Fitting a minibinder to ribosomal protein eL30

A protein surface that mixes oily and charged side chains makes competing demands: a binder has to cover the hydrocarbon without stranding polar groups away from water. This site on large ribosomal subunit protein eL30 posed that problem, with leucines, methionines and a tyrosine lying among arginines and lysines on a mostly helical face.

Target sequence: MNIRKELEVISRTGKVTLGFRQSYLSLLNGKSKLVLLAKNCPSNIEKRIYMASKMVGVPIIKTELSSNEIGYILGKPFRVSTLTVLDPGSSNILEEVAPEVE

Starting minibinder, 91 residues: SKATKEAIELIEKVINDPSTTFEELEQVLSLILMYKNGVKPPPEFSPSSLDEAIKGTSIPADVVEEVLADDDDKEKAKAVLRKVVEALKNQ

In silico complex, binder last:
Amino acid sequence: MNIRKELEVISRTGKVTLGFRQSYLSLLNGKSKLVLLAKNCPSNIEKRIYMASKMVGVPIIKTELSSNEIGYILGKPFRVSTLTVLDPGSSNILEEVAPEVE
Amino acid sequence: SKATKEAIELIEKVINDPSTTFEELEQVLSLILMYKNGVKPPPEFSPSSLDEAIKGTSIPADVVEEVLADDDDKEKAKAVLRKVVEALKNQ
Repeated sequence: MNIRKELEVISRTGKVTLGFRQSYLSLLNGKSKLVLLAKNCPSNIEKRIYMASKMVGVPIIKTELSSNEIGYILGKPFRVSTLTVLDPGSSNILEEVAPEVE
Repeated sequence: SKATKEAIELIEKVINDPSTTFEELEQVLSLILMYKNGVKPPPEFSPSSLDEAIKGTSIPADVVEEVLADDDDKEKAKAVLRKVVEALKNQ
């Protein structure tokens, strides 16, 4: 799995929203297709995102990337602990996630 | 209506139980917001009576969104849920 490469493609061709607030609301508004978490995402944020993702039926990936690495990949001057994919663009990120919702 | 009455009882039970966690309050608020936005949760998370009751409420979705996004505050969450109950009683 090469999440780093897929994020680079998404940053250029797709749409994402960054941070806990926007990710959480995007889930509850039905706009989110996938949520990605930094490996160092704070546990209280992670717990709330997992709850919302489960309620909506949107898959979640806890990545091996730090919040610093995600920020760097997206060209942002800040750390990104939570990222929501709204449009995968040309990436294969959604194909890398096996449907676990039944 | 019966659905409205059941929804009020469910929400009041959550608000009035002193052992209720913020996570439980958050789940109820999230369901309310999902229903206001037309997002249907899996059946195991919500009774159908809540869906029917919430369709008619006047509580703006942005009031609920503000609690869910910015705070981890039980008392603020309960205050919003009390407003939902009042809206349900007055419809």

The binder's second helix lay across target Tyr24, Leu28 and Met55. The following loop added contacts around target Asn29 and Met55, while the fourth helix and its trailing loop reached target Arg21 and Leu25. Each round altered the best design so far, called the baseline. All structures and binding effects here are computed estimates, presumably reasonable but not measured.

In the first round, Met34→Gln in the second helix was computed against the starting design and came out strongly negative for binding. Methionine had nestled against target Leu28, Met55 and Val56; with glutamine, no reliable complex emerged. A polar amide probably suited that oily cluster poorly, despite its similar length.

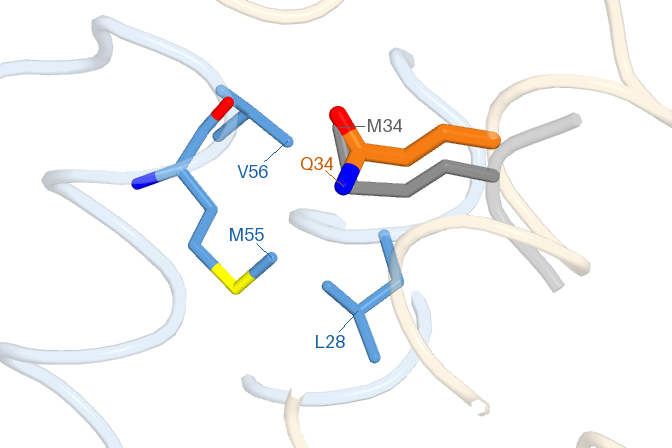
Binder Met34→Gln, with the old side chain in gray, the new in orange, and target Leu28, Met55 and Val56 in blue. Dashes in these pictures mark polar contacts in a single prediction; the discussion ignores those that don't recur across predictions.

Engineered into the baseline, Val39→Ala sharply loosened predicted binding. This loop valine had rested on target Asn29, and the alanine variant could not be placed with confidence. The branched side chain may have helped brace the loop.

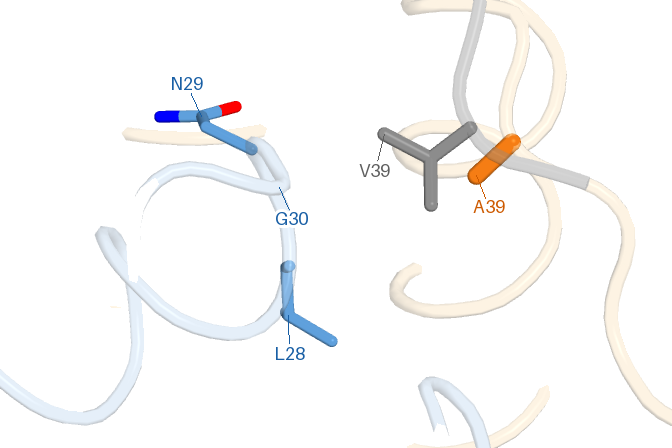
Binder Val39→Ala beside target Leu28, Asn29 and Gly30.

The binder bearing Ser30→Ala and Ala69→Gly was predicted to outperform the baseline, and replaced it. In the second helix, Ala30 gave up serine's hydrogen bond to target Tyr24 but still touched Leu28 and Met55, natural neighbours for a methyl group. In the loop, Gly69 only grazed target Arg21, where alanine had packed, and binder Glu65 gained a backbone hydrogen bond to that arginine. Either substitution could have supplied the benefit.

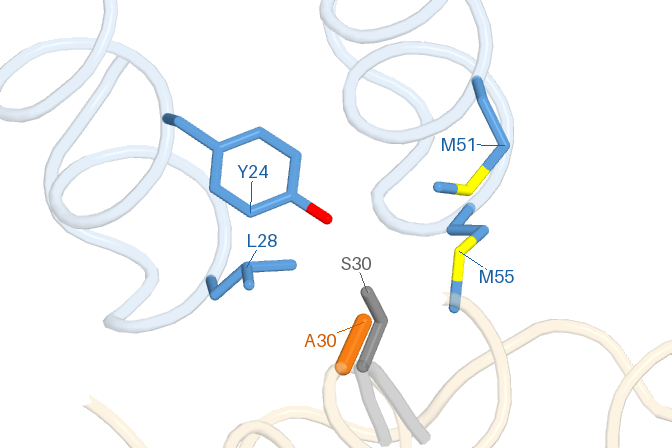
Binder Ser30→Ala among target Tyr24, Leu28, Met51 and Met55.

Computed against this new baseline, Leu31→Trp with Leu68→Gln was negative for binding. Tryptophan kept the second helix's contact with target Met55, but the loop glutamine lost leucine's packing on target Tyr24 and its backbone hydrogen bond to Arg21. Binder Glu65 also lost its bond to that arginine. Uncovering the tyrosine ring was a plausible cost, though tryptophan's bulk may have contributed.

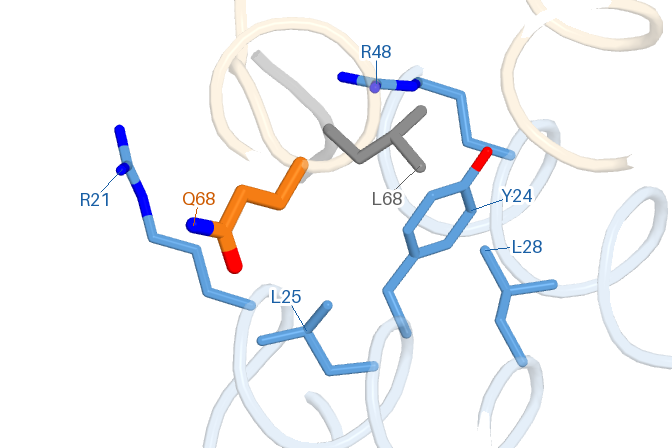
Binder Leu68→Gln near target Arg21, Tyr24, Leu25, Leu28 and Arg48.

Introduced into the second helix, Phe22→Tyr and Asn37→Ser roughly preserved predicted binding, and the baseline stayed. Either ring at position 22 merely brushed target Arg48. Ser37 kept a hydrogen bond to target Asn29 but lost the one to the Leu28 backbone, perhaps offset by a new bond from binder Glu65 to target Asn29.

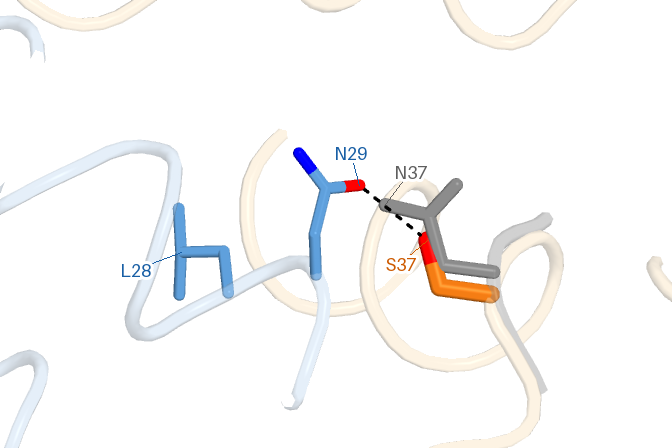
Binder Asn37→Ser beside target Leu28 and Asn29.

The design carrying Ala30→Lys and Glu65→Asn fell far below the baseline in predicted binding. With no dependable structure, the cause remained uncertain. A long, charged lysine seemed ill suited to alanine's place against target Leu28 and Met55, but the shorter residue in the fourth helix might also have disturbed contacts with target Arg21 and Leu25.

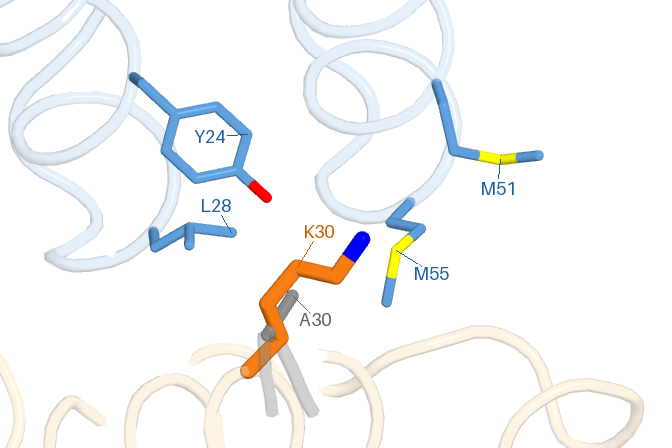
Binder Ala30→Lys among target Tyr24, Leu28, Met51 and Met55.

Pairing Met34→Gln with Phe45→Tyr gave a strongly negative computed result. The loop phenylalanine had lain against target Lys54 and Met55, and the variant found no convincing docking arrangement. Gln34 alone had already done the same, so little could be learned about tyrosine's added hydroxyl.

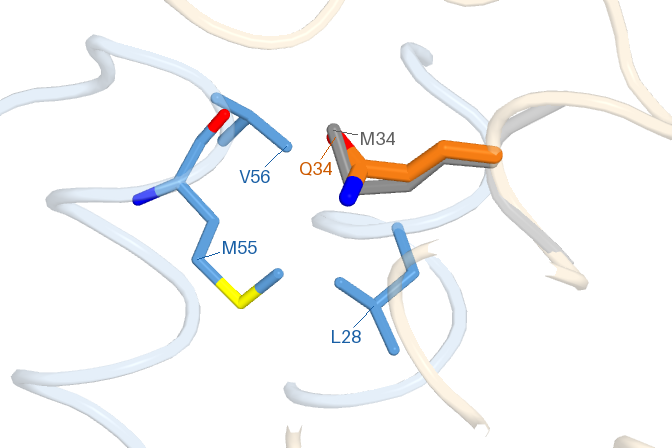
Binder Met34→Gln beside target Leu28, Met55 and Val56.

Built into the baseline, Glu26→Val and Ala30→Ser weakened modelled binding. From the second helix, glutamate had hydrogen-bonded to target Tyr24 and formed a salt bridge with Arg48, whereas valine scarcely reached the target. Ser30 recovered its bond to target Tyr24 but lost contact with Met55. Valine's short reach and serine's return could both have mattered.

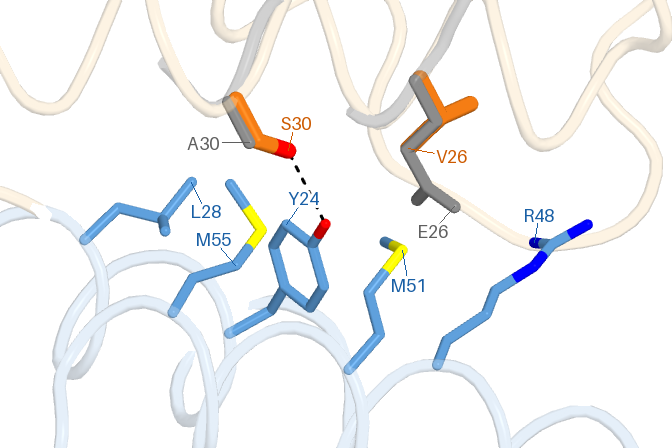
Binder Glu26→Val and Ala30→Ser with target Tyr24, Leu28, Arg48, Met51 and Met55.

The binder with Gln27→Met was predicted to underperform the baseline. Both side chains leaned from the second helix onto target Met55, so the contacts did not explain the decline.

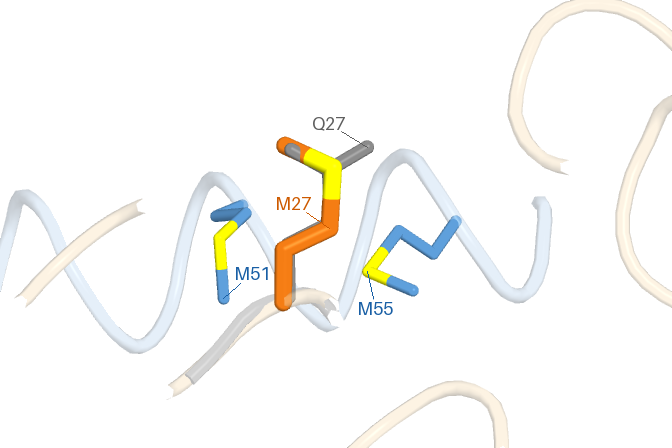
Binder Gln27→Met near target Met51 and Met55.

Computed together, Met34→Phe and Phe45→Gln were heavily unfavorable for binding, and no trustworthy complex resulted. Both original residues had helped cover target Met55. A rigid ring may not have fitted where flexible methionine did, and glutamine removed an aromatic surface from the loop, but the two effects could not be separated.

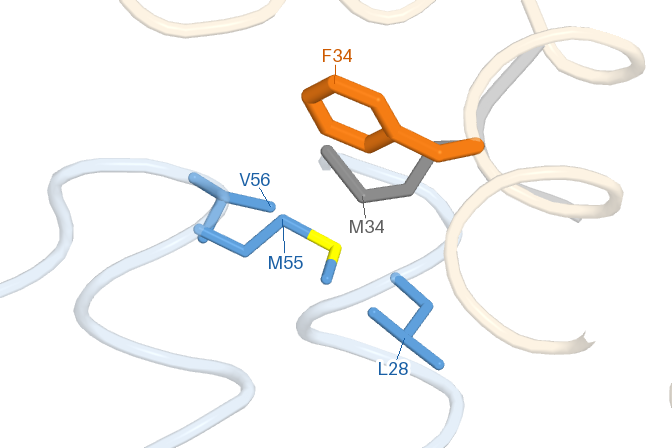
Binder Met34→Phe beside target Leu28, Met55 and Val56.

Placed in the loop after the second helix, Pro42→Lys tightened predicted binding and was carried forward. Proline had simply rested against target Met55. Lysine made a backbone-to-backbone hydrogen bond with it and also touched target Gly57. Proline restricts the main chain and lacks an amide hydrogen, so the gain may have owed more to the backbone than to lysine's charge.

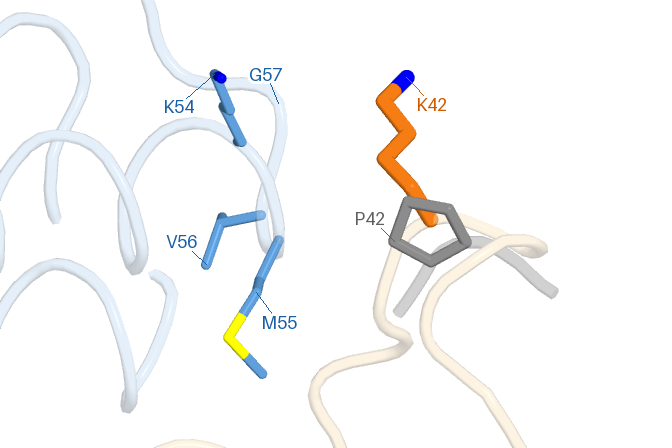
Binder Pro42→Lys alongside target Lys54, Met55, Val56 and Gly57.

The binder bearing Glu26→Leu and Leu68→Ile beat the baseline in the prediction and took its place. Leu26 lay against target Tyr24 and Arg48 without glutamate's polar bonds, while binder Glu23 and Asp72 formed salt bridges to that arginine instead. Ile68 stayed on target Tyr24, added Leu25, and made its backbone hydrogen bond to Arg21 rather than Arg48. Together, the substitutions appeared to give the tyrosine oilier surroundings while keeping the nearby charge paired, outweighing some lost packing at target Met55 and Gly57.

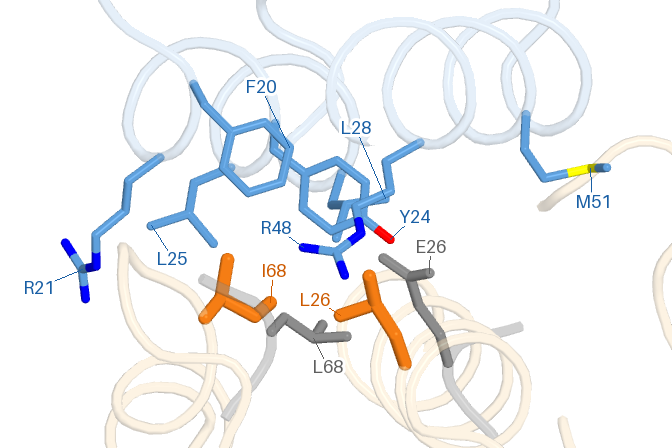
Binder Glu26→Leu and Leu68→Ile among target residues including Arg21, Tyr24, Leu25 and Arg48.

Against that baseline, the computed effect of Asn37→Thr with Glu65→Leu was strongly negative. Threonine lost asparagine's hydrogen bond to the target Leu28 backbone and hardly met Asn29. Leu65 kept glutamate's contacts, although binder Ile68 slipped off target Leu25. Since the earlier Ser37 variant had held onto target Asn29 and been tolerated, losing that contact was a possible cause, though neither substitution was tested alone.

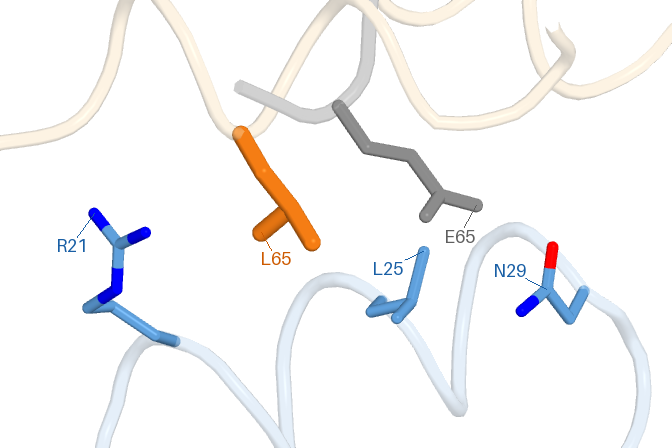
Binder Glu65→Leu near target Arg21, Leu25 and Asn29.

Engineered into the loop after the fourth helix, Gly69→Asp and Asp72→Tyr loosened predicted binding. Asp69 gained no firm contact, and Tyr72 gave up the salt bridge to target Arg48. The relocated negative charge apparently did not replace the original pairing, and a side chain at position 69 may have carried its own cost.

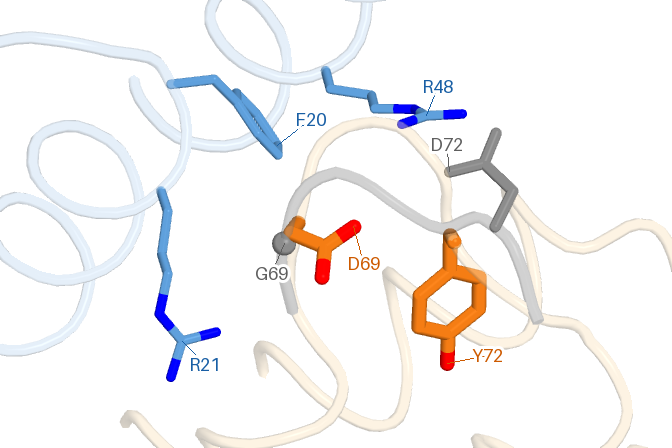
Binder Gly69→Asp and Asp72→Tyr near target Phe20, Arg21 and Arg48.

With Gly69→Val alone, the binder underperformed the baseline in modelled binding. Valine pressed on target Arg21 and Leu25, where glycine had made little or no contact. However, binder Glu65 and Ile68 both lost backbone hydrogen bonds to that arginine, and Ile68 left the leucine. The added bulk seemed to displace better interactions than it supplied.

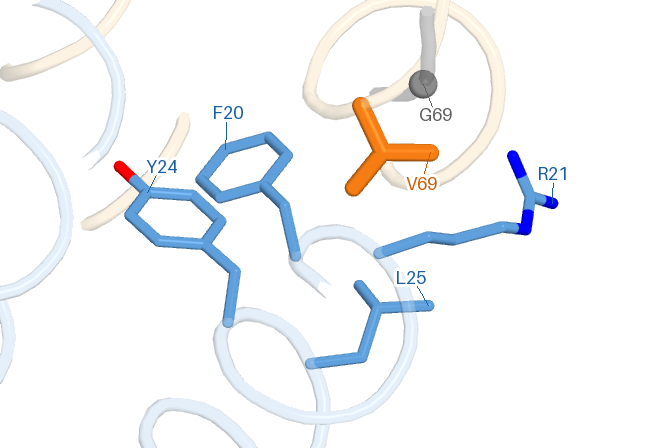
Binder Gly69→Val beside target Phe20, Arg21, Tyr24 and Leu25.

The calculation for Ala30→Met with Phe45→Pro came out sharply negative for binding. Met30 reached beyond target Leu28 to Tyr24, Met51, Ala52 and Met55, but Pro45 lost phenylalanine's hold on target Met51, Lys54 and Met55. Binder Glu23 also lost its salt bridge to target Arg48. Crowding under the helix, loss of the ring, or both could have been responsible.

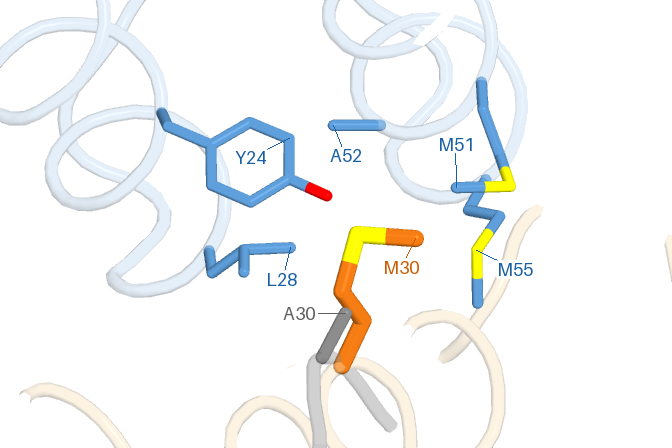
Binder Ala30→Met among target Tyr24, Leu28, Met51, Ala52 and Met55.

Added to the baseline, Pro41→Val left predicted binding about the same and was not kept. Valine settled against target Met55, which the loop proline had only skimmed, but the extra contact apparently added little.

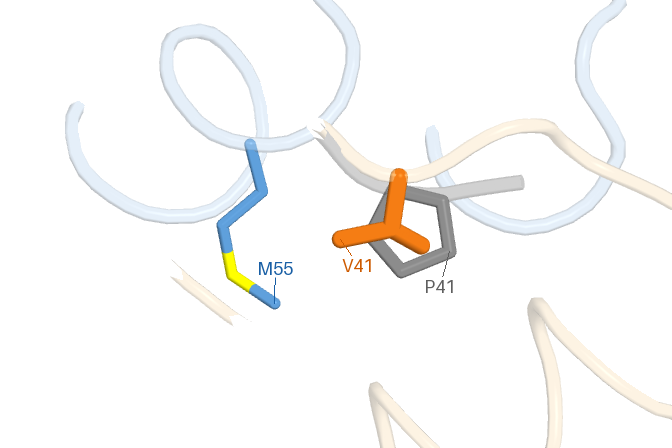
Binder Pro41→Val next to target Met55.

The design bearing Met34→Leu and Gly69→Trp was predicted to trail the baseline. Leucine retained methionine's contacts with target Leu28, Met55 and Val56. Tryptophan lay on target Arg21, while binder Ile68 lost its backbone hydrogen bond there. The resemblance to Val69 suggested that bulk in the loop was the trouble, without clearing Leu34.

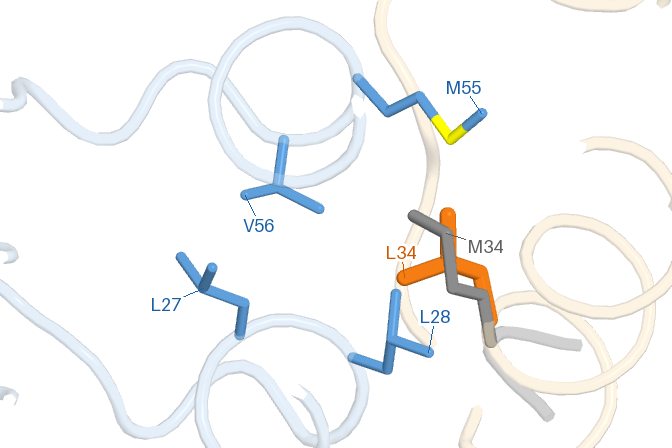
Binder Met34→Leu beside target Leu27, Leu28, Met55 and Val56.

The best design overall combined Glu26→Leu, Ser30→Ala, Pro42→Lys, Leu68→Ile and Ala69→Gly. Its interface was modelled with confidence, and it was predicted to be far better than the start.

Final sequence: SKATKEAIELIEKVINDPSTTFEELLQVLALILMYKNGVKPKPEFSPSSLDEAIKGTSIPADVVEEVIGDDDDKEKAKAVLRKVVEALKNQ

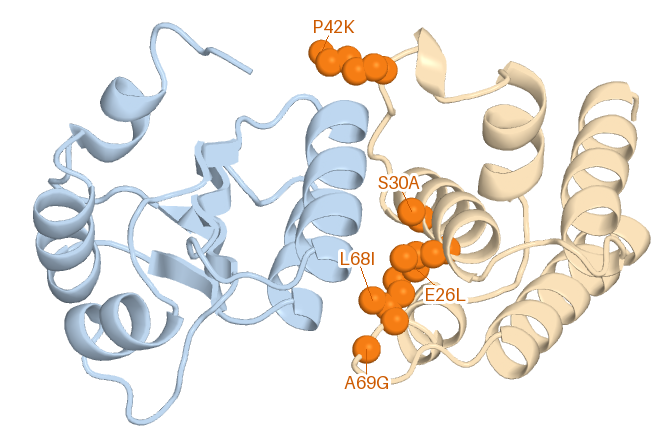
The final complex, with the target in pale blue, the binder in pale orange, and side chains that differ from the start as orange spheres.

For this target, the predictions favored a nonpolar core: binder Met34 over target Leu28, Met55 and Val56, supported by Leu31, Leu33, a small Ala30 and an aromatic Phe45. Around target Tyr24 they favored the aliphatic pair of binder Leu26 and Ile68, with acidic residues at binder positions 23 and 72 to meet target Arg48. At the edges, they favored binder Val39 against target Asn29, a hydrogen-bonding side chain at binder position 37, a residue at 42 able to bond with the target backbone, and glycine at 69.

The clearest things to avoid, each predicted from a lone binder substitution, were glutamine at 34, alanine at 39, methionine at 27 and valine at 69. Paired substitutions also cautioned against long side chains at 30 and removing the ring at 45. Extra contact did not by itself improve predicted binding, particularly where it cost neighbouring backbone hydrogen bonds.